# Shaping a nanobody against ribosomal protein uL22

The target is uL22, a protein of the large ribosomal subunit, from the Microgenomates group.

Target sequence, possibly one domain of the protein: MQVKAEAKYLPISPRKVRLVADLIRGKSMGESLVLLENIPKKGAYFLKKLIYSASANAVNNLNLKEENLVVNQLLVDEGPRVKRMDKSHGARFNRGIIRKRTSHVKVILEERKNK

Starting nanobody: QVQLVESGGGLVQAGGSLRLSCAASGFTPRIYRMAWYRQAPGKEREWVAAIDTDFGTTKYADSVKGRFTISRDNAKNTVYLQMNSLKPEDTAVYYCYVFSGRSYWGQGTQVTVSA

In silico complex, binder last:
Amino acid sequence: MQVKAEAKYLPISPRKVRLVADLIRGKSMGESLVLLENIPKKGAYFLKKLIYSASANAVNNLNLKEENLVVNQLLVDEGPRVKRMDKSHGARFNRGIIRKRTSHVKVILEERKNK
Amino acid sequence: QVQLVESGGGLVQAGGSLRLSCAASGFTPRIYRMAWYRQAPGKEREWVAAIDTDFGTTKYADSVKGRFTISRDNAKNTVYLQMNSLKPEDTAVYYCYVFSGRSYWGQGTQVTVSA
Repeated sequence: MQVKAEAKYLPISPRKVRLVADLIRGKSMGESLVLLENIPKKGAYFLKKLIYSASANAVNNLNLKEENLVVNQLLVDEGPRVKRMDKSHGARFNRGIIRKRTSHVKVILEERKNK
Repeated sequence: QVQLVESGGGLVQAGGSLRLSCAASGFTPRIYRMAWYRQAPGKEREWVAAIDTDFGTTKYADSVKGRFTISRDNAKNTVYLQMNSLKPEDTAVYYCYVFSGRSYWGQGTQVTVSA
């Protein structure tokens, strides 16, 4: 049994998100939340919020206990770059190009099968 | 060691209001989500409302949206369910739910709405 959430167009580079994602991939949801709480980075904030969103879908499903959820997959994709030409400086080439990396992140929480 | 103390249930006429409380103590490392569920006679337990503790994000079942309000007193780890415009179909045992790495359930408080 799985619960999922996705966030698109996050204002953070995929590289920075992946650094945090790698710390929690495969861990229990509870353990992951504790780890993220102690990481003062944008990636941890976004991933914590995403985990809360995914686990909220478990509240509607009594066959799925939040305590048994594991961060099974954390998929970090590059989103579109936002490019803007700065027209206030006339027709100068390459002047004022604003490039902003974004990320798309999907979390899949899966119920751990007990031994 | 952990405690959930529910209160505020009772008998009320249709159109009336009740406020449920659930005081939580002894949870380690801390509480991540608090919620209310209910179970009417002969029916499966169903989710009513939830609040996360980091972001204060609230969610409601469609059947109660606009009538019920979940809120939290951060200082006391207490969750409230303000139930307005009560209907006979709201009659149920209401359960407090807490997630803090494990899932915990209160014993329930009876809410009865008479015509």

The site is mostly helical. Target Y52 lies amid L33, E37, Y45, K48 and K49. The surface continues past S55, A56 and V59 to a loop bearing N60 and L62, and to a patch where E66 and E67 meet M29 and G30.

Every structure and every effect on binding described here is a computed prediction, not a measurement. Residues are numbered sequentially along each chain, with no antibody numbering scheme. Each variant makes one swap in the template, meaning the best nanobody so far.

## CDR2 and CDR3 at the charged patches

What does D54E, a longer acid in CDR2, do? It comes out behind in the prediction. Binder D54 rests against target K48 and Y52, forming a salt bridge with the lysine and a hydrogen bond with the tyrosine. Glutamate keeps the bridge but loses the hydrogen bond, and its charge sits near the target's acidic E37. Framework Y37 also loses hold of target V59 and L62, so the extra length may shift the whole nanobody.

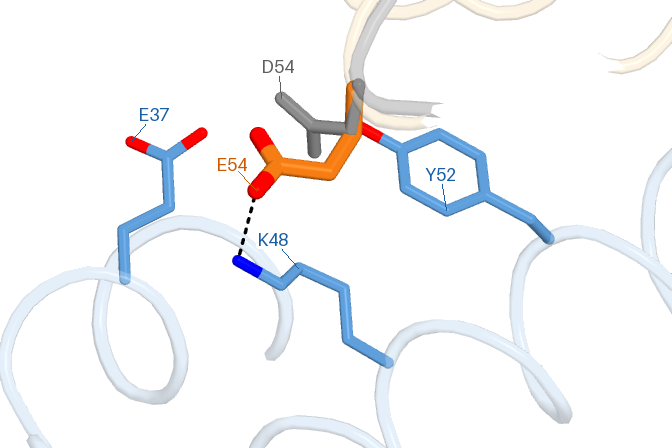
D54E beside target E37, K48 and Y52, with the old side chain gray, the new one orange and target residues blue. Only one of the repeated predictions is pictured each time, with dashes for its possible hydrogen bonds; the text goes by what most predictions agree on, which may be fewer bonds.

How does S103R, which adds a positive charge to CDR3, fare? It is expected to hurt badly. Binder S103 hydrogen-bonds through its backbone to target E67. Arginine might seem a natural partner for that acid, but the variant has no reliable modelled placement on the target. Perhaps the long side chain cannot fit while the backbone bond holds.

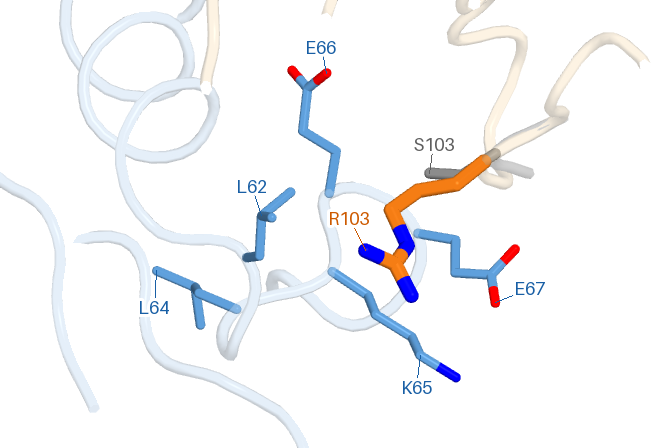
S103R laid onto the template's pose, with target L62, L64, K65, E66 and E67.

What about a larger ring in CDR2, with F55W? This variant falls far behind in the prediction. Binder F55 nestles among target Y45, K48, K49 and Y52, whose rings and lysine stems offer a greasy surface. With tryptophan, the arrangement of the complex becomes uncertain, possibly because the double ring is the wrong shape for that space.

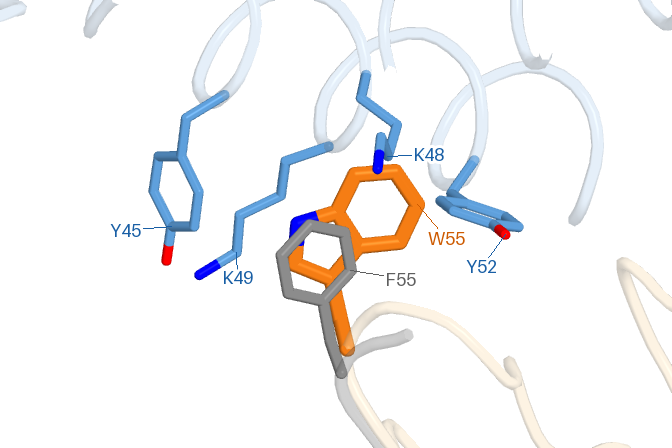
F55W overlaid on the template's pose, among target Y45, K48, K49 and Y52.

Suppose F99Y adds a hydroxyl in CDR3: which way does it go? It comes out ahead in the prediction and becomes the template. Like phenylalanine, tyrosine lies against target M29, E66 and E67, and it adds a hydrogen bond to the backbone of target G30. The likely benefit is a polar anchor gained without sacrificing the ring's fit.

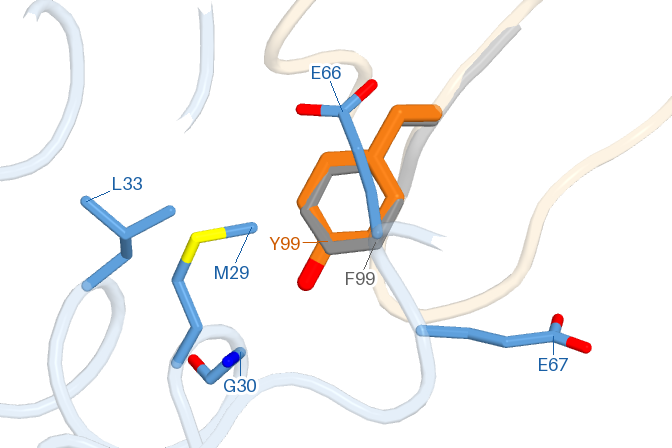
F99Y with target M29, G30, L33, E66 and E67.

With Y99 in place, what follows from G101A in the same loop? The swap is expected to hurt a great deal. Binder G101 only grazes target E67, and alanine only grazes G30 and E67, so local contacts do not explain the result. Elsewhere, binder R33 loses its packing against target A56, as does binder D54 against target K48. The loop may need a backbone shape that glycine adopts more easily.

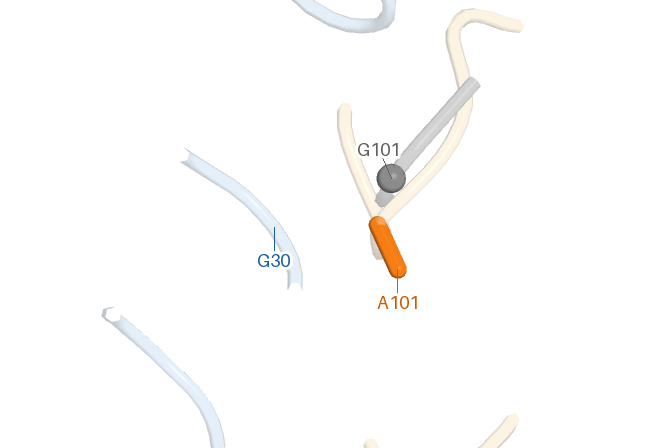
G101A next to target G30.

## CDR1 and CDR2 around target Y52

How does a hydrophobic side chain do in CDR2, with D54I? The prediction puts it far behind. In this template, binder D54 sits near the like-charged target E37, and isoleucine would remove that repulsion. But it can neither pair with target K48 nor hydrogen-bond to target Y52, and no dependable pose emerges. Those polar bonds seem to outweigh the repulsion.

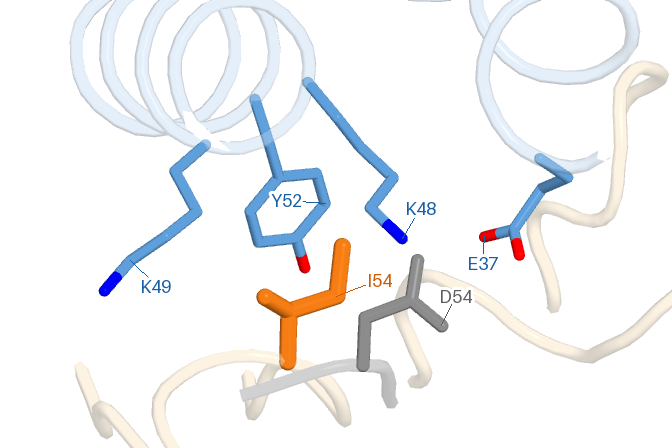
D54I with target E37, K48, K49 and Y52.

And T53L, one position earlier? It is expected to hurt severely. Binder T53 makes only glancing contact with target Y52, and the leucine variant cannot be placed with confidence, so the contacts offer little explanation. A small, branched threonine may help shape the loop that presents binder D54 and F55.

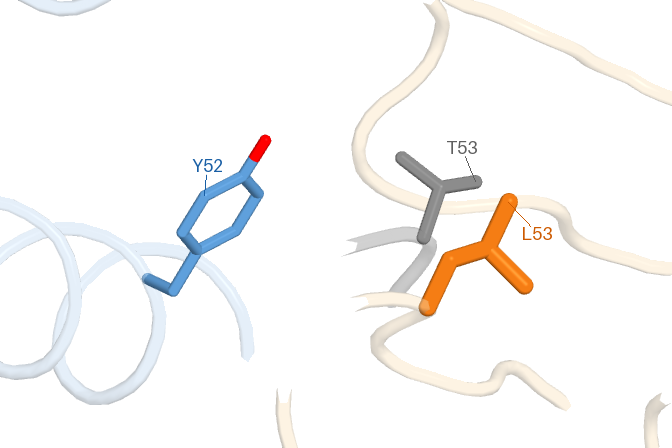
T53L beside target Y52.

What happens when R33F trades a charge for a ring in CDR1? The variant lands far behind in the prediction. Binder R33 hydrogen-bonds to target S55 and the backbone of Y52, leans on A56 and forms a salt bridge with E66. A phenylalanine side chain can make none of those polar links, which probably explains why the modelled complex is left unsettled.

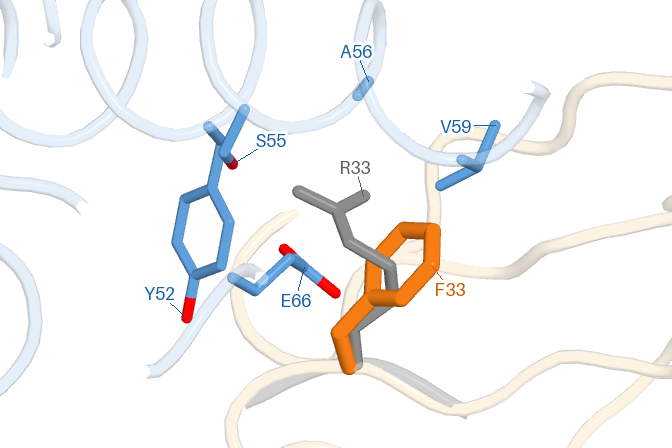
R33F laid onto the template's pose, with target Y52, S55, A56, V59 and E66.

## The surfaces near target E67 and K48

Does S103R behave differently now that the template carries Y99? No, it is again expected to hurt greatly. Serine still makes its backbone hydrogen bond to target E67, and arginine again leaves the pose in doubt. An opposite charge nearby is apparently not enough to make a long side chain fit.

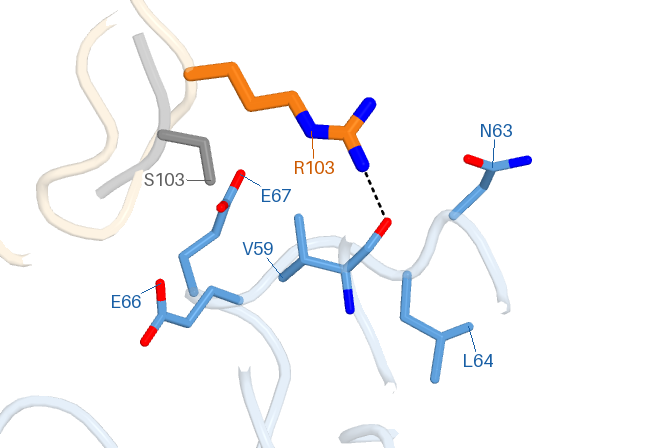
S103R with target V59, N63, L64, E66 and E67.

Where does D54Y, a ring with a polar tip, leave the design? Far behind in the prediction, and without a trustworthy pose. Tyrosine can form hydrogen bonds, but it has no charge to offer target K48. Its hydroxyl also reaches well beyond where aspartate meets target Y52, so both charge and length may be at fault.

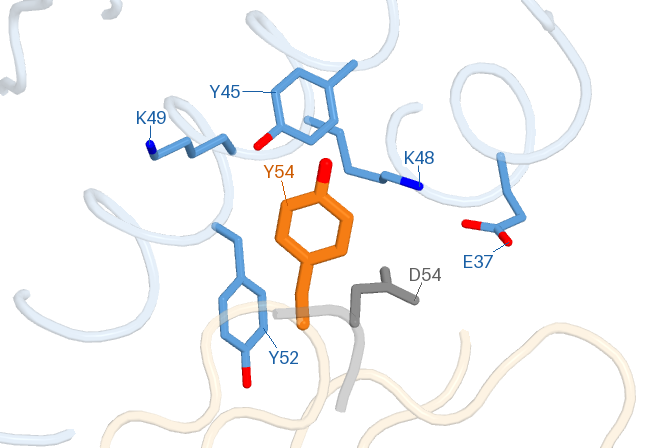
D54Y among target E37, Y45, K48, K49 and Y52.

What if Y99W enlarges the ring in CDR3? That is expected to hurt considerably. Binder Y99 fits against target M29, E66 and E67 while bonding to the G30 backbone. Tryptophan is broader and lacks the hydroxyl, so it plausibly disturbs both roles, though its position is too uncertain to tell.

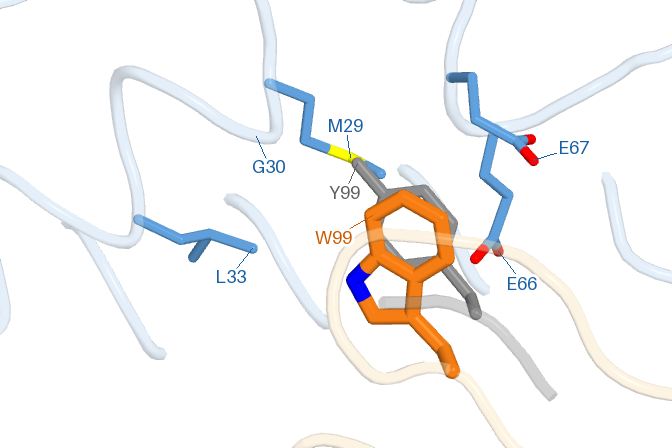
Y99W with target M29, G30, L33, E66 and E67.

How about a smaller side chain in CDR2, with F55V? It comes out far behind in the prediction, with no convincing placement. Valine is hydrophobic but probably too short to span target Y45, K48, K49 and Y52 as phenylalanine does. Since tryptophan also fares poorly, this position appears to need a particular size and shape.

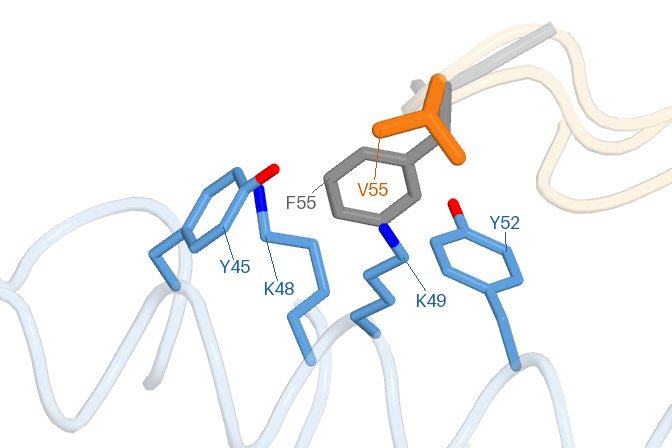
F55V overlaid on the template's pose, among target Y45, K48, K49 and Y52.

## Around target L33 and E37

What does Y32H, a smaller ring in CDR1, bring? The swap is expected to hurt sharply. Binder Y32 lies against target L33, E37 and Y52, whereas the histidine variant finds no well-defined pose. A smaller, more polar ring may cover the target's leucine and tyrosine poorly.

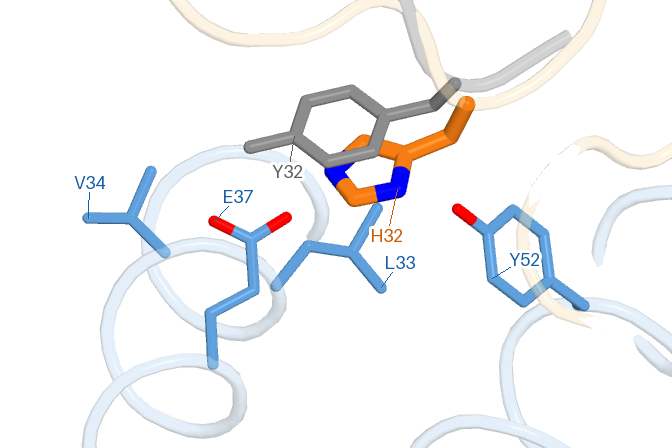
Y32H laid onto the template's pose, with target L33, V34, E37 and Y52.

And Y32F, which removes the hydroxyl? It comes out ahead in the prediction, so F32 joins Y99 in the template. The ring stays against target L33 and Y52, no longer presses on E37, and its backbone gains a hydrogen bond to Y52. Binder P29 now meets target V34, and binder D54 is no longer close to target E37. Taken with histidine's result, this suggests that a nonpolar ring seats best here.

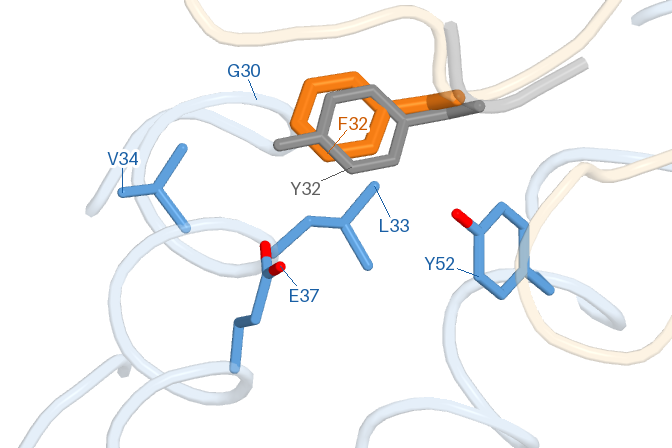
Y32F with target G30, L33, V34, E37 and Y52.

How does Y99L, an aliphatic side chain in CDR3, compare? It is expected to hurt substantially. Leucine touches target L33, giving up tyrosine's contacts with M29, E66 and E67 and its bond to G30. Hydrogen bonds also vanish between binder R33 and target S55, and between binder Y37 and target V59. Despite some new packing elsewhere, the nanobody seems to sit less well without the tyrosine.

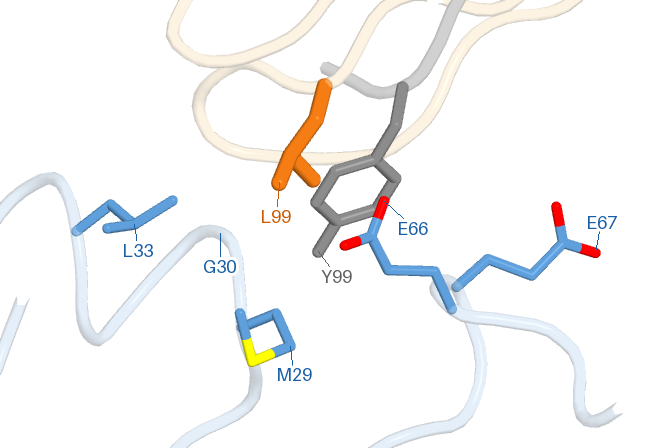
Y99L with target M29, G30, L33, E66 and E67.

What does D54Y do on the template that carries F32? It again comes out far behind in the prediction, this time with a pose to inspect. Tyrosine lies against target Y45 and K48 and hydrogen-bonds to the lysine, but the salt bridge and the contacts with target Y52 are gone. Binder W47 gains a hydrogen bond to target N60, while binder R33 and Y37 lose their links to target V59. The new contacts apparently cannot replace those of the short acid.

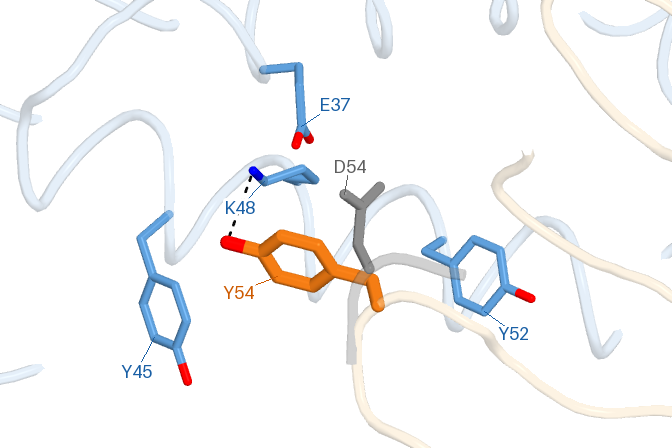
D54Y with target E37, Y45, K48 and Y52.

## What the target wants

The best design overall carries F99Y and Y32F: QVQLVESGGGLVQAGGSLRLSCAASGFTPRIFRMAWYRQAPGKEREWVAAIDTDFGTTKYADSVKGRFTISRDNAKNTVYLQMNSLKPEDTAVYYCYVYSGRSYWGQGTQVTVSA

It comes out far ahead of the start in the prediction, and its modelled interface is moderately confident.

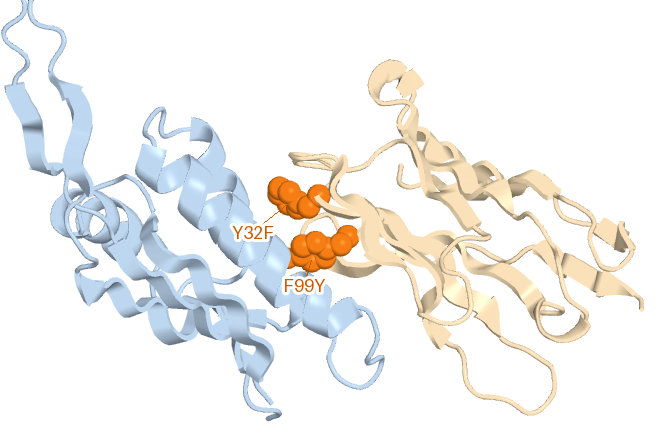
The final complex, with the target pale blue, the binder pale orange and the changed side chains, F32 and Y99, as orange spheres.

The predictions favor rings closely matched to their surroundings. That means phenylalanine at binder position 32 against target L33 and Y52, and phenylalanine at 55 among target Y45, K48, K49 and Y52. At 99 it means tyrosine, which covers target M29, E66 and E67 and reaches the G30 backbone.

They also favor arginine at binder position 33, linking target Y52, S55 and E66, and aspartate at 54, joining target K48 and Y52. Binder R30 pairs with target E37, binder Y97 bonds to target E66, and framework Y37, R45, W47 and W105 cover the target's V59 to L62 stretch, though no variant tests these positions.

The swaps to avoid, by these predictions, are those that lengthen or neutralize binder D54, put a ring in place of R33, resize the rings at 32, 55 or 99, or add bulk at T53, G101 or S103, where even a lightly engaged residue may be holding a loop in shape.